Fitting a Minibinder to a Strand Edge of an IS200-like Transposase

The exposed edge of a beta sheet poses a double chemical problem. Its backbone amides and carbonyls need hydrogen-bond partners in the proper register, while the nonpolar side chains beside it need a complementary surface to shield them from water. The site in this example, on a bacterial transposase IS200-like domain-containing protein, combined such an edge with a patch of valine, cysteine and tyrosine bordered by polar loops.

The target sequence was: MELQRGRNSVYNIAYHIVWCVKYRKPLLTGRVTKHLEDLLYQIARDNGFTIETIEIMPDHVHLFVRTTPNHLVASMVKVLKGVSARFLFKEFPELKEELWGGHLWNPSYYVGTIGHISEEAVKKYIETQKAGDKNAAPARVH

The starting design, a minibinder of 73 residues, was: EYVELDLGDGRVAMIPAEFKEFFEEQKDKLKKIPVKYDKKNGIIIIEYKDKKLYLSEDDAFILEIAGFSLIFQ

The predicted pose of the binder on its target:
Amino acid sequence: MELQRGRNSVYNIAYHIVWCVKYRKPLLTGRVTKHLEDLLYQIARDNGFTIETIEIMPDHVHLFVRTTPNHLVASMVKVLKGVSARFLFKEFPELKEELWGGHLWNPSYYVGTIGHISEEAVKKYIETQKAGDKNAAPARVH
Amino acid sequence: EYVELDLGDGRVAMIPAEFKEFFEEQKDKLKKIPVKYDKKNGIIIIEYKDKKLYLSEDDAFILEIAGFSLIFQ
Repeated sequence: MELQRGRNSVYNIAYHIVWCVKYRKPLLTGRVTKHLEDLLYQIARDNGFTIETIEIMPDHVHLFVRTTPNHLVASMVKVLKGVSARFLFKEFPELKEELWGGHLWNPSYYVGTIGHISEEAVKKYIETQKAGDKNAAPARVH
Repeated sequence: EYVELDLGDGRVAMIPAEFKEFFEEQKDKLKKIPVKYDKKNGIIIIEYKDKKLYLSEDDAFILEIAGFSLIFQ
């Protein structure tokens, strides 16, 4: 469901959402990444929220999501992670060989509400993290 | 066993519950966290109140996204 209508002001809430593959395993590559991207867009459409930008790194996911206040953020993250994991394991059963315990995603995640100026800054931040993540956690390189 | 860490200004990190008290104390500071890194095992170690908190690399990454700087000793 797309919620561009509302009051005479903008009534969309934008979120930056980040989560990791369990153990930070670099499993999101090649066909897995393409399929996950398609899955996440479809999950968003089926649940009435919009993914504006998606960046899939080998070991984690960044989403820029737009929705209305009636969507609970925890519920959106749960459906994105849960449904995507189920379908990725079905399509790529070999992933289970890397992930004892049967969990694709680490349970932790980050959500930031994107304010008036943050949309472009968040997109730039995602791209900066993409370049930095190729160094395997740049903050640890000191 | 995961809980919300409210960072203010509409930002939230879901983290293991045993970390919450420590990171609540840090969010109002410079957010610079002295840590030790067991690189072989991918474990980040924080000493707090005579205990050791053991962060996985994936939990630590989420905390860095949330604005905490991990300062290796």

All structures and outcomes here reflect a computational prediction of the interface, and none was measured in a laboratory.

In the starting model, binder residues Gly10, Val12 and Met14 formed backbone hydrogen bonds with target Thr113, Val111 and Tyr109, laying the binder's second strand along the edge. The binder's second helix covered the adjacent patch with Phe61, Ile62, Ile65 and Ala66, while its Asp58 and Asp59 reached the loops. Each step made one replacement in the parent, meaning the best design up to that point.

Step 1, I65Q, ranked worse than the parent. On the binder's second helix, Ile65 had rested against target Val18 and Tyr110, and with glutamine there the binder could not be placed reliably. A polar amide was probably a poor cover for these side chains, since it would give up water without an obvious new partner.

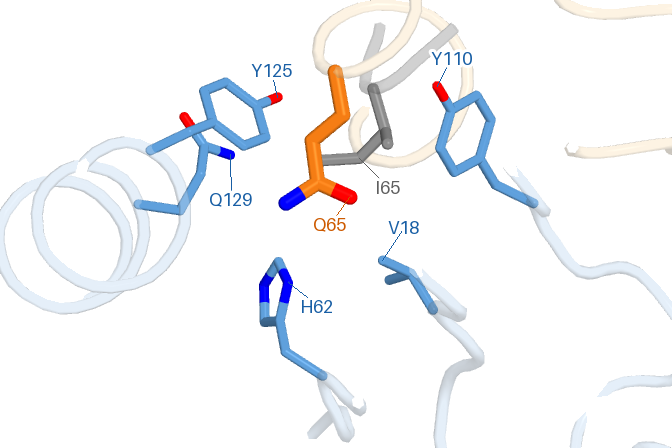
I65Q laid onto the parent's pose, with the old side chain in gray, the new one in orange and target residues, including Val18 and Tyr110, in blue. Dashes in these pictures mark polar contacts in a single prediction; the text follows the consensus of the predictions, so the two can differ.

In step 2, R11W was predicted to be damaging. Arg11, on the binder's second strand, had lain against target Tyr110 and Gly112, whereas the variant had no dependable binding geometry. Arginine can rest its flexible stem on a ring while keeping its charge in water, an arrangement that a rigid indole may have been unable to copy.

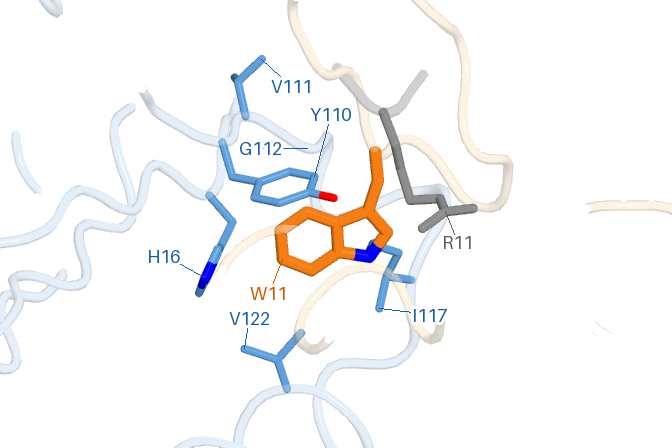
R11W beside target Tyr110, Val111 and Gly112.

Step 3 introduced I62M, and predicted binding was much weaker. Binder Ile62 had occupied the middle of the helical face, touching target Val18, Ser108, Tyr109 and Tyr110. The methionine variant gave no trustworthy pose. Because methionine is also nonpolar, the result suggested that its longer, unbranched shape was the difficulty.

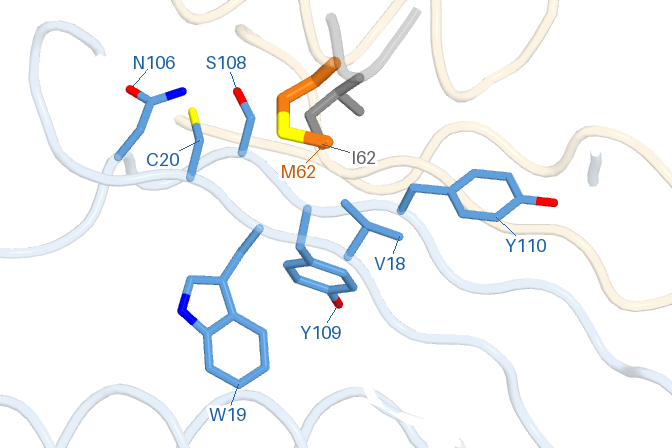
I62M among target Val18, Cys20, Ser108, Tyr109 and Tyr110.

Step 4 tried I62V at the same position, and it ranked worse. Valine keeps the branch at the beta carbon but is one carbon smaller, so it may have underfilled the space between target Val18 and the edge strand. The modelled complex was too uncertain to show which contacts suffered.

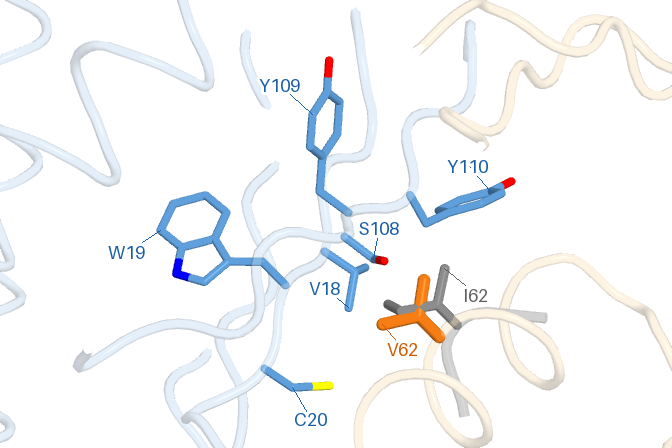
I62V facing target Val18 and the segment from Ser108 to Tyr110.

With R11F in step 5, the design ranked far worse. No convincing arrangement replaced the one in which binder Arg11 met target Tyr110 and Gly112. Two aromatic residues had now failed here, suggesting that the position benefited from arginine's flexibility or charge, even with a target tyrosine close by.

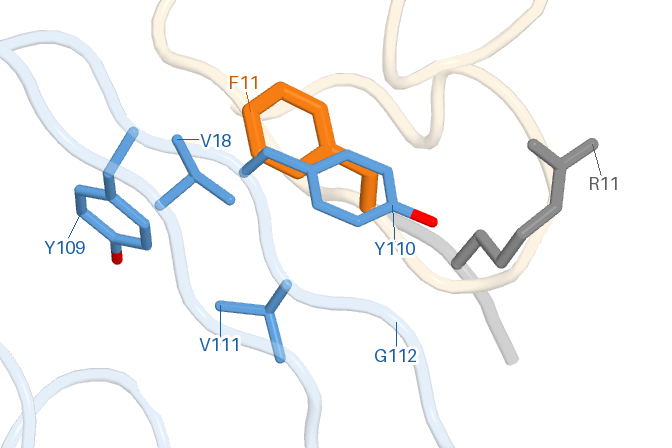
R11F superimposed on the parent's pose, near target Tyr110 and Gly112.

Step 6, D9N, ranked better and became the new parent. In the binder loop leading into the second strand, Asp9 had only grazed target Thr113. Asn9 brushed both Thr113 and His116, while binder Arg11 lost its contact with target Gly112. Removing a negative charge at nearly constant size may have suited the loop, but such marginal contacts did not establish the cause.

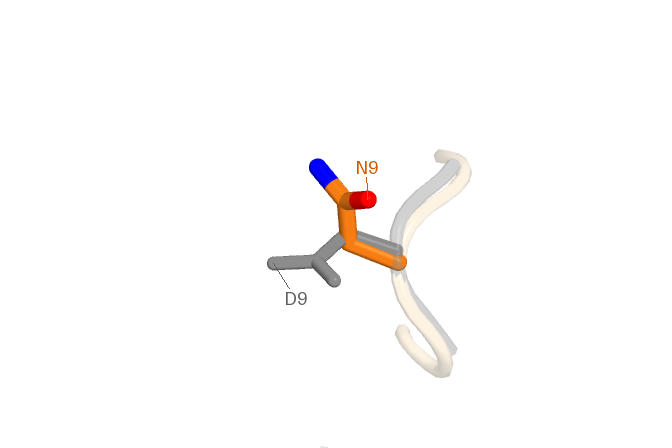
D9N in the binder loop, with no target residue near enough to be drawn.

The replacement in step 7, G10V, was predicted to be severely damaging. Binder Gly10 had shared a backbone hydrogen bond with target Thr113 at one end of the strand pairing, and the variant's placement was uncertain. Glycine can adopt backbone angles that are unfavorable for valine, so the loop may have needed that freedom to present its backbone.

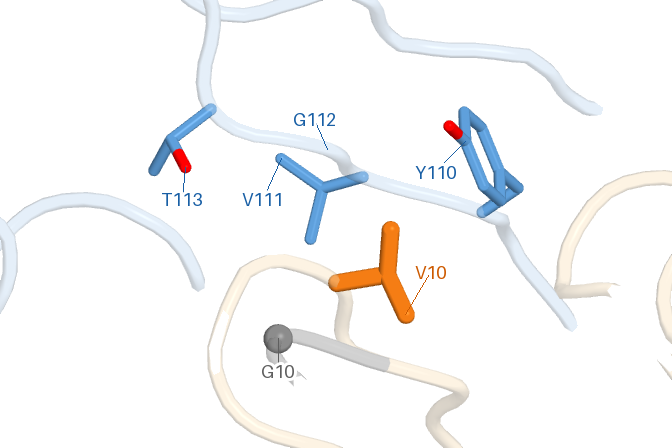
G10V alongside the target strand from Tyr110 to Thr113.

In step 8, E4V ranked far below the parent. Glu4, on the binder's first strand, had made no lasting contact with the target, yet the variant yielded no reliable complex. The contacts did not explain this loss, although an effect on the binder's own fold or surface charge was possible.

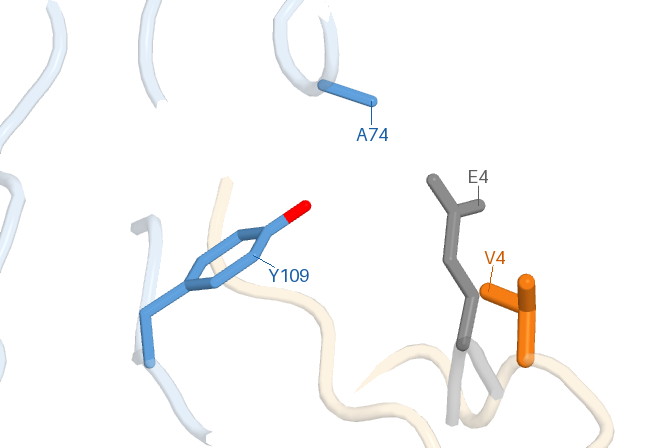
E4V laid onto the parent's pose, with target Ala74 and Tyr109.

Step 9 made the replacement M14F, which strengthened predicted binding and was carried forward with D9N. Like methionine, binder Phe14 formed a backbone hydrogen bond with target Tyr109 and leaned against that residue. With the partner unchanged, the gain plausibly came from a broader, less flexible side chain fitting the tyrosine more closely.

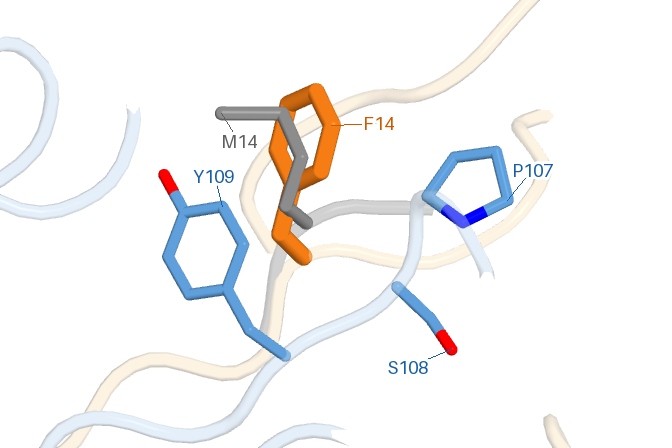
M14F next to target Pro107, Ser108 and Tyr109.

Step 10, F14N, ranked far worse. The parent's pairing of binder Phe14 with target Tyr109 gave way to a poorly defined complex. Asparagine offers the same backbone groups, so the loss pointed to the side chain, which was probably too small and polar to cover the tyrosine.

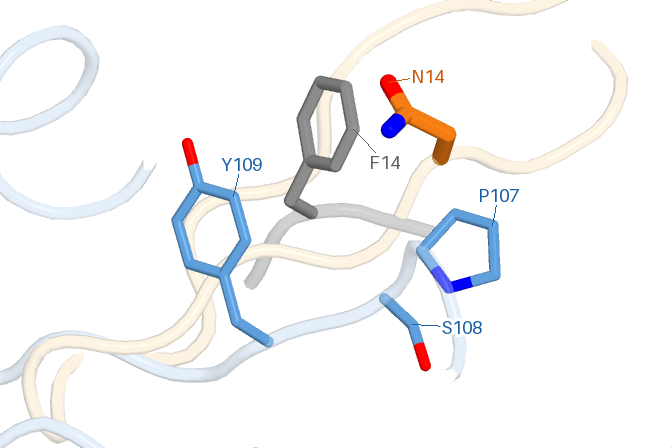
F14N overlaid on the parent's pose, by target Pro107, Ser108 and Tyr109.

Step 11 repeated I62V in the parent carrying D9N and M14F, and predicted binding was much weaker. Here binder Ile62 had touched target Cys20 as well as Val18, Ser108, Tyr109 and Tyr110. Valine again left the binder without a secure position, so the gains elsewhere had evidently not made the extra carbon dispensable.

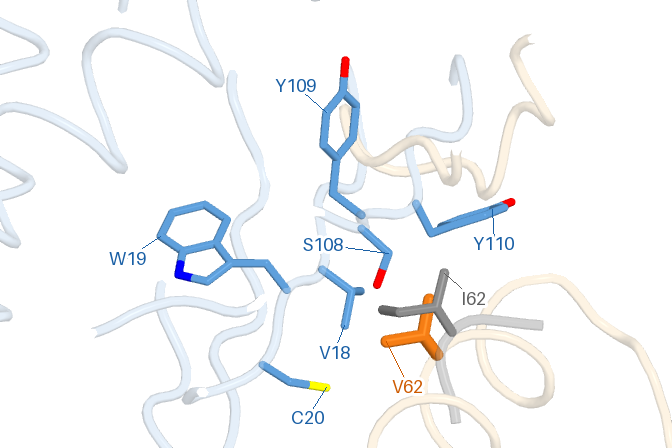
I62V set onto the parent's pose, among target Val18, Cys20, Tyr109 and Tyr110.

F14E, in step 12, was predicted to be highly damaging. A carboxylate replaced the binder ring that had lain against target Tyr109, and no credible pose emerged. Glutamate is about as long as the original methionine, so this result, together with that for asparagine, suggested a need for nonpolar surface as well as reach.

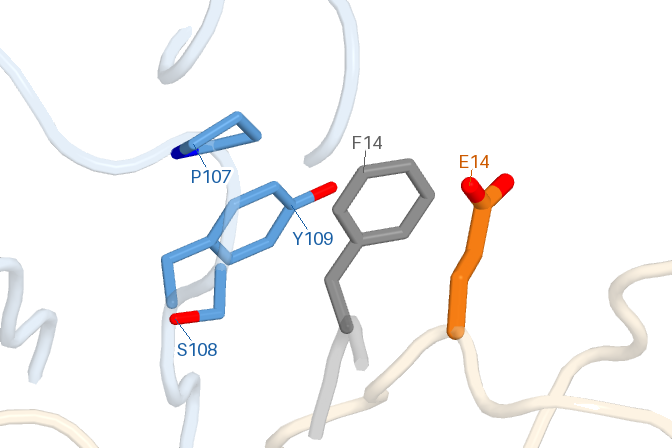
F14E placed onto the parent's pose, near target Pro107, Ser108 and Tyr109.

In step 13, E64S was predicted to be tolerated, ranking about level with the parent, which was retained. Glu64, on the binder's second helix, had made glancing contact with target Ala139 and Val141. Serine had no persistent target contact, and binder Tyr37 also lost its contact with Val141. These peripheral interactions apparently contributed little.

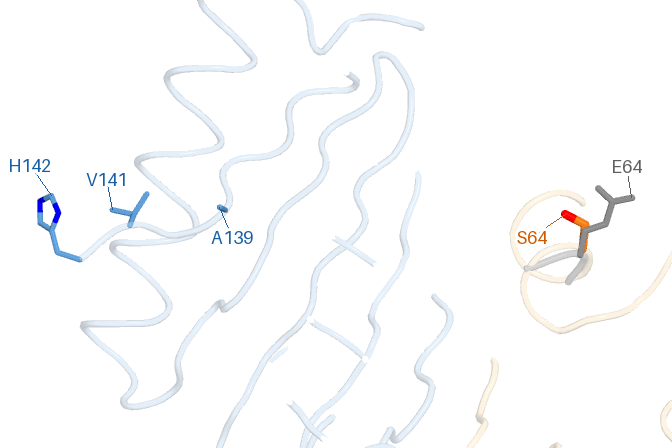
E64S with target Ala139, Val141 and His142.

Step 14, I62L, ranked far worse. Binder Leu62 still touched target Val18, Ser108 and Tyr109, but it no longer reached Cys20 or Tyr110, and binder Ile65 lost contact with Val18. A new hydrogen bond from the backbone of binder Phe14 to target Ser108 did not compensate. Leucine and isoleucine differ only in where they branch, so this result, alongside methionine and valine, implied that the site selected for both volume and shape.

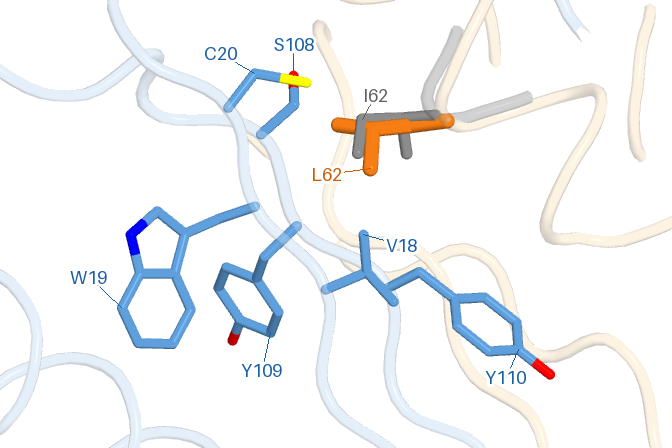
I62L surrounded by target Val18, Cys20, Ser108, Tyr109 and Tyr110.

Step 15 introduced F19A, which ranked far better and was kept in the parent. Position 19 lay in the binder's first helix, and neither phenylalanine nor alanine made steady contact with the target, so the contacts offered no explanation. Alanine favors helices, and removing a bulky ring might have helped the binder settle into its binding shape, but this remained conjecture.

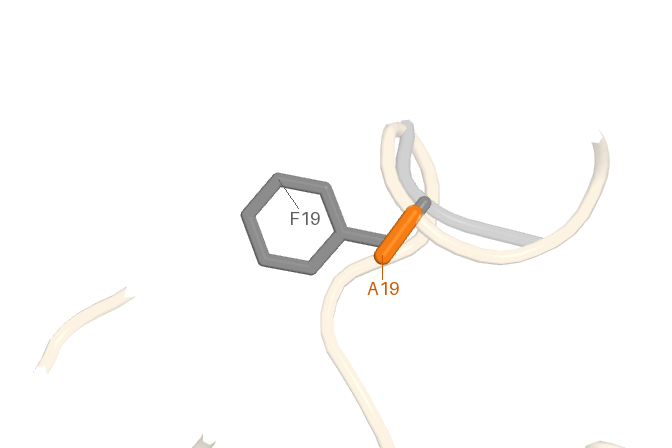
F19A in the binder's first helix, with no target residue close enough to appear.

In step 16, F14Y left the ranking essentially unchanged and was not adopted. Binder Tyr14 preserved both the backbone hydrogen bond and the packing with target Tyr109, and it also touched Pro107. The ring common to both residues appeared to be the useful feature, with no clear benefit from the hydroxyl or the added contact.

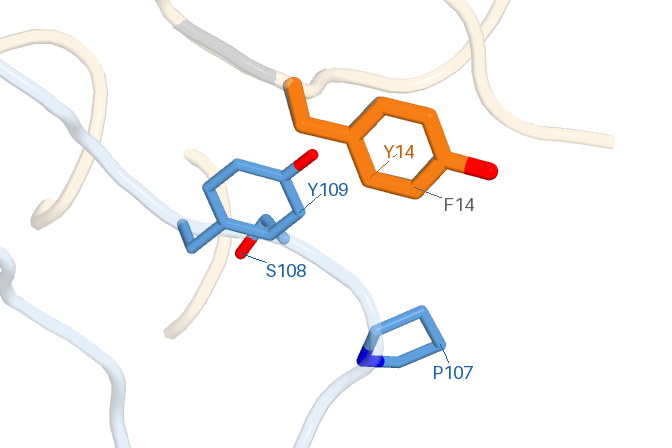
F14Y beside target Pro107, Ser108 and Tyr109.

The best design overall combined D9N, M14F and F19A. It ranked far better than the starting design, and its interface was predicted with confidence.

Its sequence was: EYVELDLGNGRVAFIPAEAKEFFEEQKDKLKKIPVKYDKKNGIIIIEYKDKKLYLSEDDAFILEIAGFSLIFQ

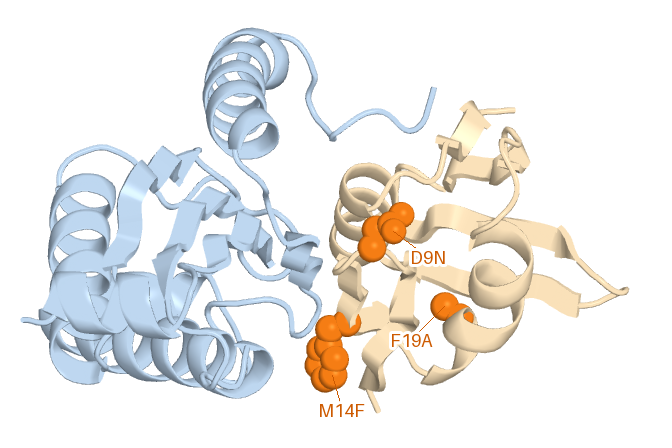
The final complex, with the target in pale blue, the binder in pale orange and the side chains changed by D9N, M14F and F19A as orange spheres.

The predictions favored a binder that paired with the target's strand edge through the backbone at positions 10, 12 and 14 and covered the neighboring patch with a helix. Among the binder residues compared, they preferred glycine at 10, arginine at 11 and phenylalanine or tyrosine at 14, against target Tyr109. On the helix they preferred isoleucine at both 62 and 65, over target Val18 and Tyr110. Binder Asp58 and Asp59 supplied hydrogen bonds to the target loops, while Tyr2, Phe61, Ala66 and Phe72 added packing, although none of these was varied.

Away from the main contacts, the predictions favored neutral asparagine at binder position 9, small alanine at 19 and retention of glutamate at 4. They argued against valine at 4 or 10, aromatic rings at 11, asparagine or glutamate at 14, glutamine at 65 and even conservative departures from isoleucine at 62.